# Fitting a nanobody to a Knr4/Smi1-like protein

How does a binder cover a surface that is both oily and charged? This site mixes aromatic and aliphatic side chains with lysines on a helical stretch, flanked by loops rich in acidic residues. Burying the oily groups is favorable, but any charge buried alongside them loses its water and needs a partner.

The target is a Knr4/Smi1-like domain-containing protein from Kineococcus radiotolerans, and the binder is a nanobody. However plausible they look, all structures and binding effects here are computed, not measured.

Target sequence: MNRYTTSKLPGGRVDAKRLTSALARLEHHLTTQAPQIARGLRPPIEVETLPANDYRPELPLPEEVRIWFAWHDGMTDDPAFRLPSGYSPLPWKYAVKLTDMLTEPNRPDGLAQPGPSMLTLMNVATSYLMVDCNVSPGTVTPVRHWNTHEMATWPGVFAPSLTETVELWNRLLVRGAYRWDADGDDWAADVPVHLTTYGLTQI

Starting nanobody: QVQLVESGGGLVQSGDSLRLSCTASGRTSGIFFMGWYRQAPGKRRELVADIIREGITKYADSVKGRFTISRDNTKDTVYLQMNSLKPEDTAVYYCNAEIVGLFKEYWGKGTQVTVSS

Backbone model:
């Protein structure tokens, strides 16, 4: 159990059907509101069949991470193809490469770094959503926010799990708080910035 | 399309410094990673240094403390400052740029660095 998270954690057990259903619902919302964004989702991959060269080669990937990439291997184009939350999911290749760079020990730039168990899944500008992969088998993965310009102020928990992250996005879409603005060719949000950027633990 | 043009290579003596430059042109929006790789004769191409738009860097262990990568996003240019050069640094140095969502990697033609003892 990862005790490094806020008082709203630890998370529960993985419910694979719950996460898979939430991802399918998210994709349905993307397809109906912004089909060009939905077409930016890359084909799925089975990450367990790939070399674990730069990411925790001694440990199996958390189940929520496997389900995430089995859904889609990120998105194709960075600023034009993003989820309603504003984040662009990274293909596995670049999720690993960016994580390796962000967590490099003894970096000459002196910037504080995320913990060694983090895996970056998506980003927008200098903000990153990461999952904490130091979890027991069958345990959900806490989602954390990291920002290279604000790292000293708040590297906090975004949500207790990837499942709850996707379910939050779906609830915001259903309520019309996230919506596609066809005139602006972009997602619009009618929610506090802390919810979209810093997640559930900042409400 | 993105084109990468390197400059700054040459022949130097052990202990000398060189600065490599690489400028990207064309459709450079979306370039997230820029970096330097090198290839010595008979060897595989290896990472020397990598940098993202925000300035986060990674270096090969063999060059840490001697080489510094930097990036000027307003000029789409990446630099490699190479100090305390050694004969084992002799290689062709290639500039690399990557656009994440398109799996597009772009490579320069390379610039020769030769360090005599």
């Amino acid at each position: 159990m990862n005790r490094y998270t806020t008082s709203k954690l630890p998370g529960g057990r993985v419910d694979a059907k719950r996460l898979t259903s939430a991802l399918a619902r998210l994709e349905h919302h993307l397809t109906t509101q912004a089909p060009q964004i939905a077409r930016g989702l890359r084909p799925p991959i089975e990450v367990e069949t790939l070399p674990a060269n730069d990411y925790r080669p001694e440990l199996p990937l958390p189940e929520e991470v496997r389900i995430w990439f089995a859904w889609h291997d990120g998105m194709t184009d960075d600023p034009a193809f993003r989820l309603p939350s504003g984040y662009s999911p990274l293909p596995w290749k670049y999720a690993v490469k960016l994580t390796d760079m962000l967590t490099e020990p003894n970096r000459p730039d002196g910037l504080a770094q995320p913990g060694p168990s983090m895996l970056t899944l998506m980003n927008v500008a200098t903000s990153y959503l990461m999952v904490d992969c130091n979890v027991s088998p069958g345990t959900v993965t806490p989602v954390r926010h990291w920002n290279t310009h604000e790292m000293a102020t708040w590297p906090g928990v975004f949500a207790p799990s990837l499942t709850e992250t996707v379910e939050l996005w779906n609830r915001l879409l259903v309520r019309g708080a996230y919506r596609w603005d066809a005139d602006g060719d972009d997602w619009a949000a009618d929610v506090p910035v802390h919810l979209t950027t810093y997640g559930l633990t900042q409400i | 399309q993105v084109q990468l043009v390197e400059s700054g290579g040459g022949l130097v003596q052990s202990g000398d410094s060189l600065r490599l430059s690489c400028t990207a042109s064309g459709r450079t929006s979306g370039i997230f990673f820029m970096g330097w790789y090198r290839q010595a004769p008979g060897k595989r191409r290896e990472l020397v240094a990598d940098i993202i738009r925000e300035g986060i860097t990674k270096y090969a262990d063999s060059v840490k403390g001697r080489f510094t990568i930097s990036r000027d996003n307003t000029k789409d240019t990446v630099y490699l400052q190479m100090n305390s050069l050694k004969p084992e640094d002799t290689a062709v140095y290639y500039c690399n740029a990557e656009i994440v969502g398109l799996f597009k990697e772009y490579w320069g033609k390379g610039t020769q660095v030769t360090v005599s003892s």

Numbering runs sequentially along each chain, not by an antibody scheme. Every edit is to the binder, and each mutant is built on and compared with the incumbent, the best design so far.

## Gly30Ser + Phe33Leu

Problem. In CDR1, Gly30 has no steady contact, while Phe33 packs against the target's Tyr94, Lys97, Leu98 and Met101. Does Gly30Ser + Phe33Leu disrupt association?

Solution. Yes, predicted association is disrupted, and the incumbent stays. The mutant has no reliable modelled pose. Leucine may cover the helix less well than a flat ring, though the serine could also be responsible.

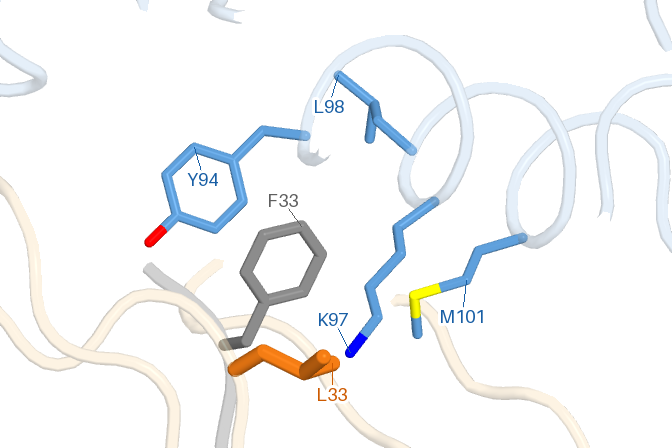
Phe33Leu beside the target's Tyr94, Lys97, Leu98 and Met101, with the old side chain gray, the new one orange and target residues blue. Dashes in these pictures mark polar contacts in a single prediction; only those that persist from model to model count as bonds in the text.

## Gly101Asn

Problem. Gly101 in CDR3 grazes the target's Arg42, Met75, Thr76 and Asp77. Is there a binding penalty from Gly101Asn?

Solution. Yes, a penalty is predicted, so the edit is dropped. The binder cannot be placed with confidence. Perhaps the loop, with its present neighboring residues, cannot accommodate asparagine.

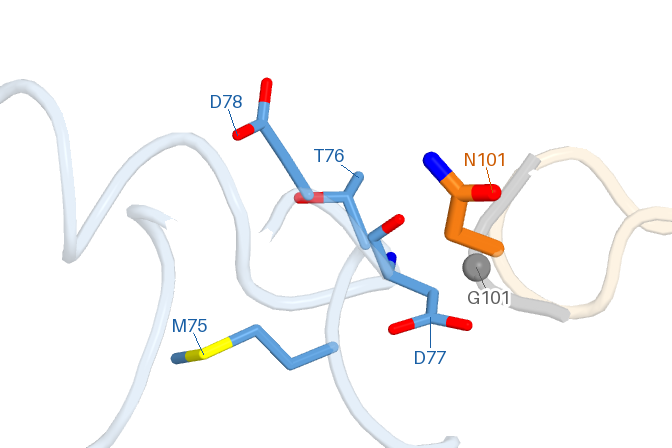
Gly101Asn with the target's Met75, Thr76, Asp77 and Asp78.

## Leu102Asp

Problem. Leu102 in CDR3 makes no lasting contact with the target. Does the Leu102Asp mutant hold on more tightly?

Solution. Seemingly yes: its predicted grip tightens, and it becomes the incumbent. Asp102 has no steady partner either. The binder's Val100 gains a backbone hydrogen bond to the target's Asp77, but Phe32 leaves the target's Leu98, and Asp61 nears the like-charged target Glu104. The benefit may come indirectly, through loop shape.

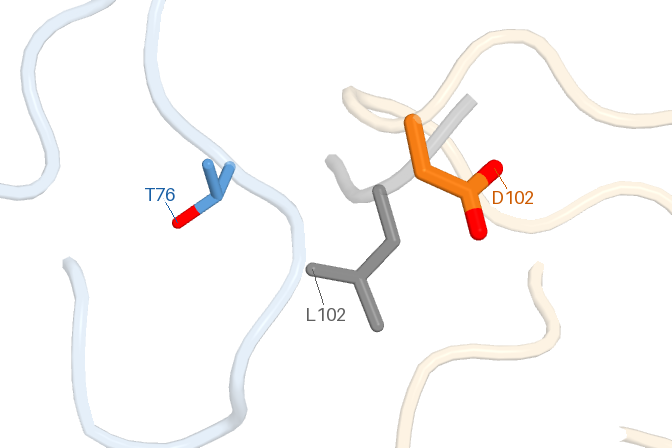
Leu102Asp near the target's Thr76.

## Val100His

Problem. Val100 in CDR3 rests on the target's Pro91 and Tyr94, besides its backbone bond to Asp77. Is Val100His worth making?

Solution. Probably not; binding is predicted to fall, and valine stays. No trustworthy pose emerges. The larger, more polar imidazole may fit poorly against those two rings.

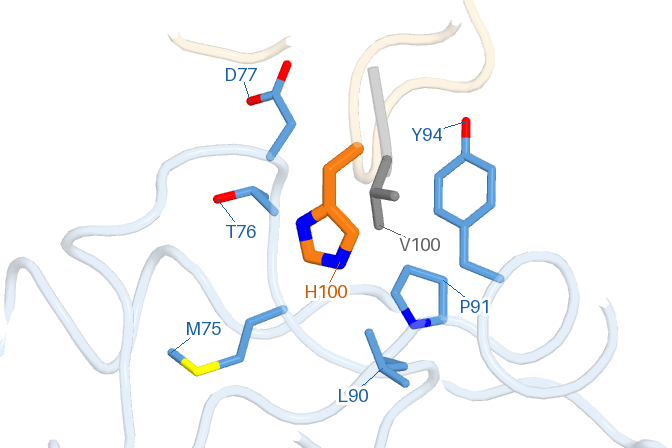
Val100His with target residues including Asp77, Pro91 and Tyr94.

## Gly30Arg + Phe103Trp

Problem. Gly30 now brushes the target's Asp77, and Phe103 in CDR3 packs against the target's Arg42, Pro91, Lys93 and Tyr94. Does Gly30Arg + Phe103Trp reduce affinity?

Solution. Yes, predicted affinity drops sharply, and neither edit is kept. The binding pose is uncertain. Tryptophan may be too bulky here, but this mutant cannot separate the two edits.

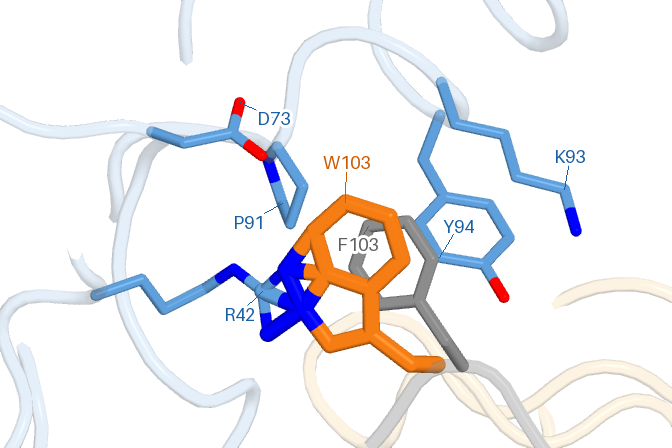
Phe103Trp among the target's Arg42, Asp73, Pro91, Lys93 and Tyr94.

## Val100Pro

Problem. Val100 still touches the target's Pro91 and Tyr94 and bonds to the Asp77 backbone. Does Val100Pro disrupt association?

Solution. No, association is predicted to improve, making this the incumbent. Pro100 keeps only the Tyr94 contact, while the binder's Phe32 and Phe33 gain packing on the target's Leu98. Compact and nonpolar, unlike histidine, proline may stiffen CDR3 in a useful shape.

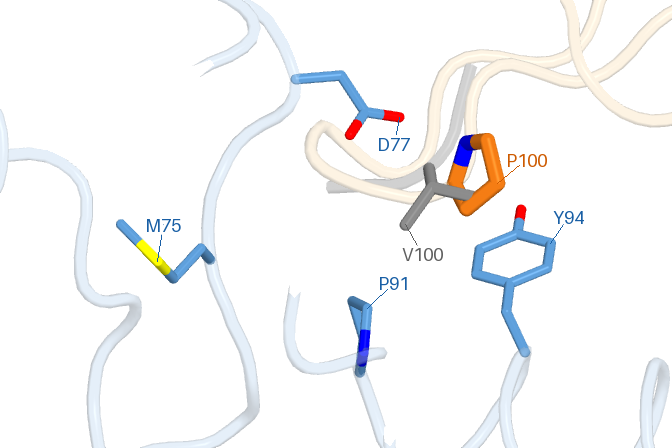
Val100Pro with the target's Met75, Asp77, Pro91 and Tyr94.

## Gly30Arg + Glu54Asp

Problem. Gly30 only skims the target's Asp77, and Glu54 in CDR2 leans on the target's Ala125. Is there a binding penalty from Gly30Arg + Glu54Asp?

Solution. None; a bonus is predicted, and both edits carry forward. Arg30 forms a salt bridge and a hydrogen bond with the target's Asp77 and packs on Ala80. Asp54 packs on the target's Thr126 and hydrogen-bonds to Tyr128, Thr148 and, through its backbone, His149. The binder's Thr57 also gains bonds to the target's Asp109.

Either edit could account for the gain. Arginine's presence here suggests that tryptophan was the trouble in Gly30Arg + Phe103Trp.

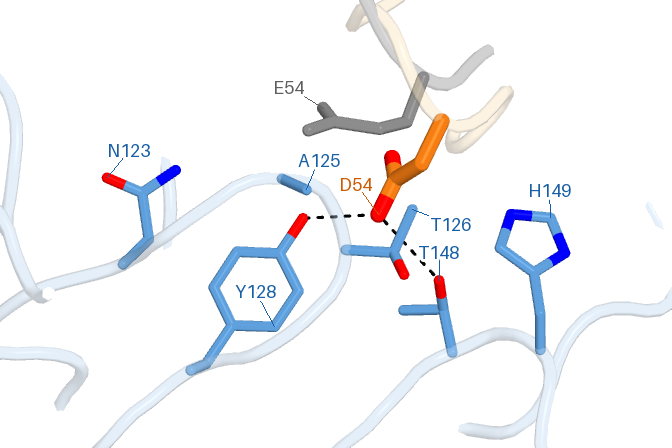
Glu54Asp with target residues including Ala125, Thr126, Tyr128, Thr148 and His149.

## Ile99Arg

Problem. Ile99 in CDR3 lies against the target's Asp77. Does the Ile99Arg mutant hold on more tightly?

Solution. Seemingly not; its predicted grip loosens, so isoleucine stays. Arg99 forms a salt bridge with the target's Asp78, but the binder's Arg30 loses its bridge to Asp77. The arginines may compete for one acidic loop.

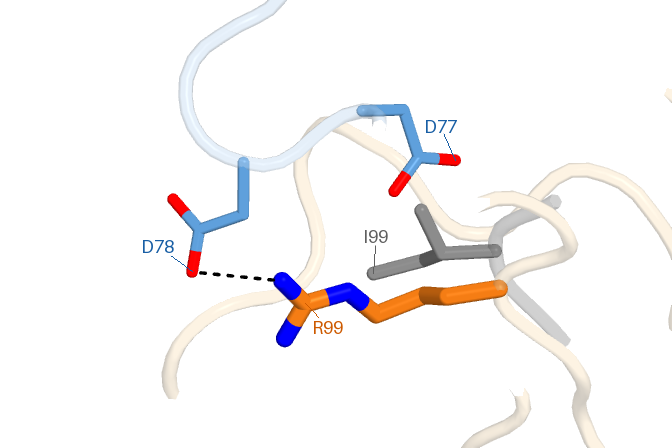
Ile99Arg beside the target's Asp77 and Asp78.

## Ile56Ala

Problem. Ile56 in CDR2 nestles among the target's Met101, Leu102, Arg107, Leu111 and Thr148. Is Ile56Ala worth making?

Solution. Not for binding; little change is expected, and the incumbent stands. Ala56 makes only glancing contacts in the same area. Isoleucine's packing apparently contributes less than its many neighbors would suggest.

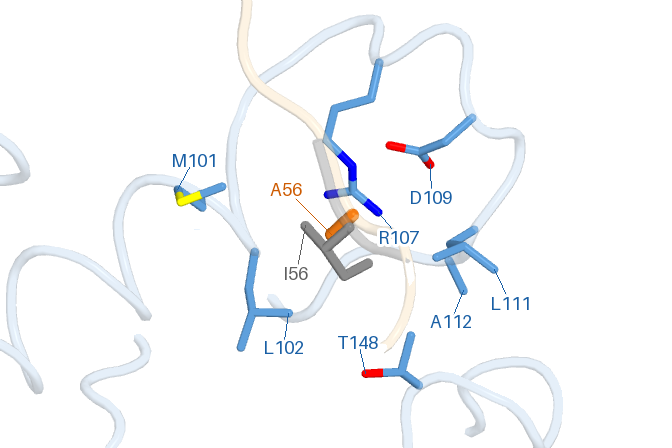
Ile56Ala with target residues including Met101, Leu102, Arg107, Leu111 and Thr148.

## Phe32Trp + Gly55Leu

Problem. Phe32 in CDR1 packs on the target's Leu98, and Gly55 in CDR2 lightly touches the target's Asp109 and Leu111. Does Phe32Trp + Gly55Leu reduce affinity?

Solution. Yes, computed affinity falls steeply, and both edits are discarded. Trp32 meets the target's Ala125 instead of Leu98, while Leu55 merely grazes Asp109. The displaced ring could be costly, as could losing a flexible glycine in CDR2.

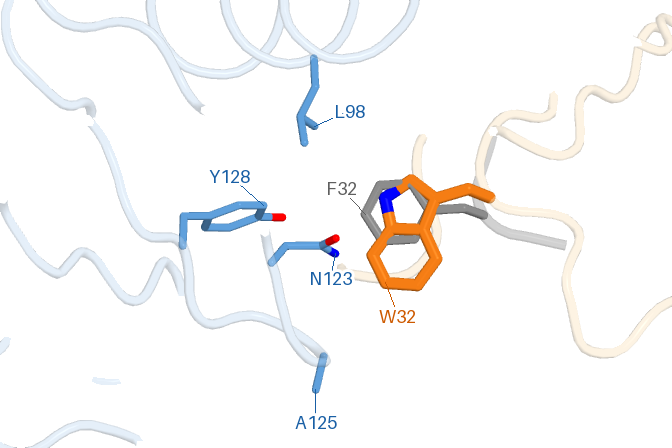
Phe32Trp with the target's Leu98, Asn123, Ala125 and Tyr128.

## Lys58Leu

Problem. Lys58 in CDR2 packs on the target's Met101 and forms salt bridges with Asp100 and Glu104. Does Lys58Leu disrupt association?

Solution. Yes, modelled association is badly disrupted, so lysine stays. Leu58 packs on Met101 and Glu104 but cannot pair with a charge. Losing the salt bridges is the likeliest cause, although smaller contacts shift elsewhere too.

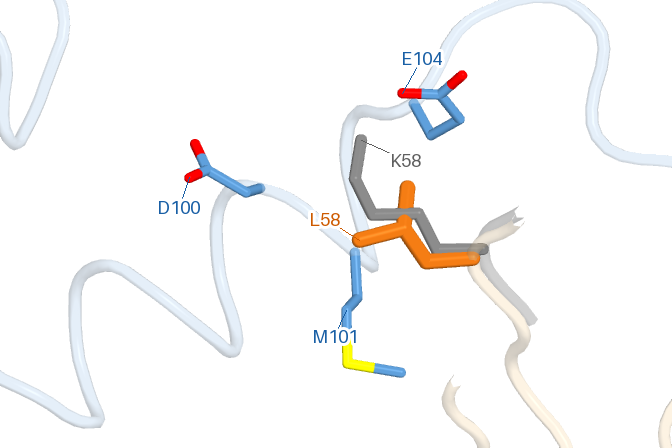
Lys58Leu beside the target's Asp100, Met101 and Glu104.

## Asp50Pro + Asp54Leu

Problem. In CDR2, Asp50 pairs with the target's Lys97 and touches Met101, while Asp54 hydrogen-bonds to the target's Tyr128, Thr148 and His149. Is there a binding penalty from Asp50Pro + Asp54Leu?

Solution. Yes, a large one is predicted, and the incumbent remains. Pro50 touches only Met101, and Leu54 only the target's Thr126. The binder's Arg27 also loses a salt bridge to the target's Asp78. Both edits strip away polar partners, and proline may distort the backbone, so the cost cannot be assigned to either.

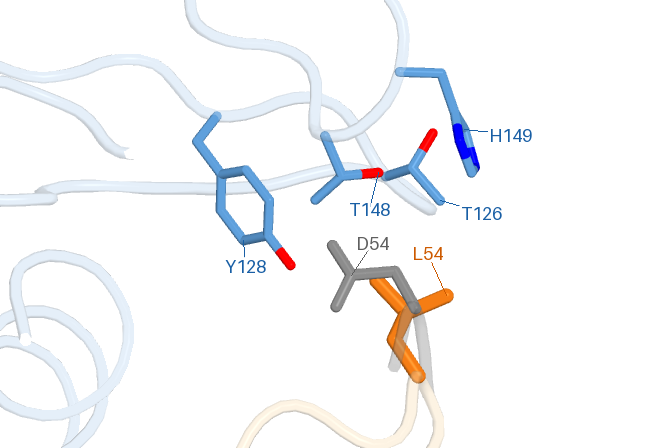
Asp54Leu with the target's Thr126, Tyr128, Thr148 and His149.

## Gly101Asn + Phe103Val

Problem. Gly101 skims the target's Met75, Thr76, Asp77, Pro91 and Tyr94. Phe103 packs on the target's Arg42, Pro91, Lys93 and Tyr94. Does the Gly101Asn + Phe103Val mutant hold on more tightly?

Solution. Seemingly yes; tighter binding is predicted, and it becomes the incumbent. Asn101 hydrogen-bonds to the target backbone at Met75 and Pro89, while Val103 retains Pro91 and Tyr94. The binder's Asp102 gains a hydrogen bond to the target's Thr76, despite lying near the like-charged Asp78.

Gly101Asn alone fared worse earlier. The smaller valine may make room for it, but intervening edits such as Val100Pro could also explain the difference.

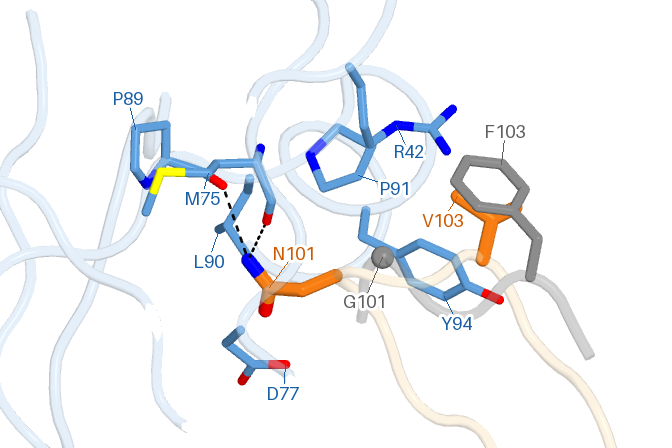
Gly101Asn + Phe103Val with target residues including Met75, Pro89, Pro91 and Tyr94.

## Val103Ala

Problem. Val103 sits against the target's Pro91 and Tyr94. Is Val103Ala worth making?

Solution. Probably not; binding is predicted to fall a long way, and valine stays. Ala103 scarcely reaches the target's Arg42 and Tyr94. A methyl group seems too small to maintain the packing here.

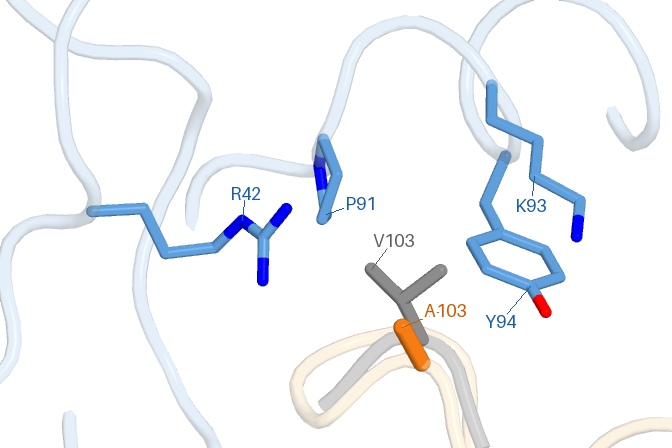
Val103Ala with the target's Arg42, Pro91, Lys93 and Tyr94.

## Arg27Lys + Phe33Tyr

Problem. In CDR1, Arg27 forms a salt bridge with the target's Asp78, and Phe33 covers the target's Tyr94, Lys97, Leu98 and Met101. Does Arg27Lys + Phe33Tyr reduce affinity?

Solution. Yes, predicted affinity decreases greatly, and neither edit is kept. Lys27 finds no steady partner, and the binder's Arg30 also loses its bridge to Asp78. Tyr33 trades packing on Leu98 for a hydrogen bond to its backbone. Lost charge pairing, a hydroxyl in an oily patch, or both may be responsible.

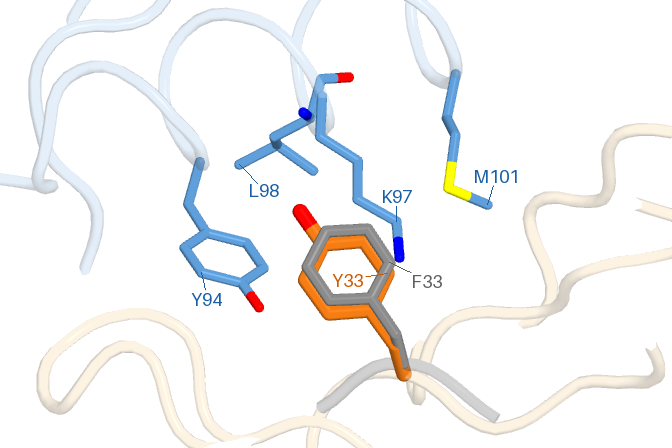
Phe33Tyr against the target's Tyr94, Lys97, Leu98 and Met101.

## Phe33Tyr + Ile56Tyr

Problem. Phe33 covers the same helical patch, and Ile56 touches the target's Met101, Leu102, Arg107, Leu111 and Thr148. Does Phe33Tyr + Ile56Tyr disrupt association?

Solution. Yes, severe disruption is predicted, and the incumbent stays. Tyr33 again bonds to the target's Leu98 backbone, while Tyr56 leaves Met101 and bonds to the Ala112 backbone. The binder's Arg27 and Arg30 both lose their bridges to the target's Asp78. Tyr33 is shared with the previous mutant, which makes it a suspect, though it is never tested alone.

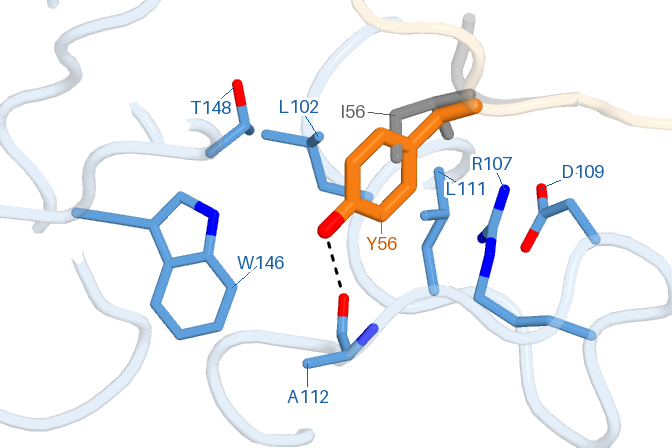
Ile56Tyr with target residues including Leu102, Arg107, Leu111, Ala112 and Thr148.

## What this target wants

The best design overall carries Gly30Arg + Glu54Asp + Val100Pro + Gly101Asn + Leu102Asp + Phe103Val. It is predicted to bind far better than the starting nanobody, with a confidently modelled interface.

Final nanobody: QVQLVESGGGLVQSGDSLRLSCTASGRTSRIFFMGWYRQAPGKRRELVADIIRDGITKYADSVKGRFTISRDNTKDTVYLQMNSLKPEDTAVYYCNAEIPNDVKEYWGKGTQVTVSS

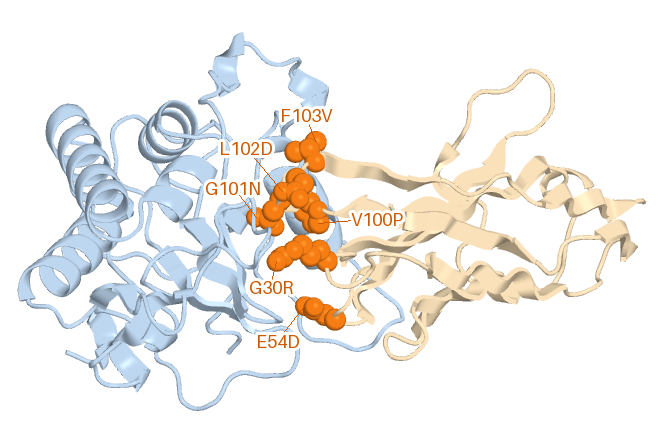
The final complex, with the target pale blue, the binder pale orange and side chains that differ from the start as orange spheres.

The predictions favor a nonpolar center: binder Phe32 and Phe33 on the target's helix around Leu98, and compact Pro100 and Val103 against the target's Tyr94. Binder position 56 is more forgiving, accepting alanine as well as isoleucine.

Around that center, they favor matched charges. Binder Arg27 and Arg30 face the target's Asp77 and Asp78, Lys58 pairs with the target's Glu104, and Asp50 and Glu98 pair with the target's Lys97. Short polar side chains at binder positions 54, 101 and 102 supply hydrogen bonds, though Asn101 is favored only in its later setting.

The predictions argue against removing the charge at binder position 58, shrinking 103 to alanine, or placing histidine at 100 or arginine at 99. Enlarging the rings at 32, 33 or 103 also looks unfavorable, although that evidence comes only from paired edits.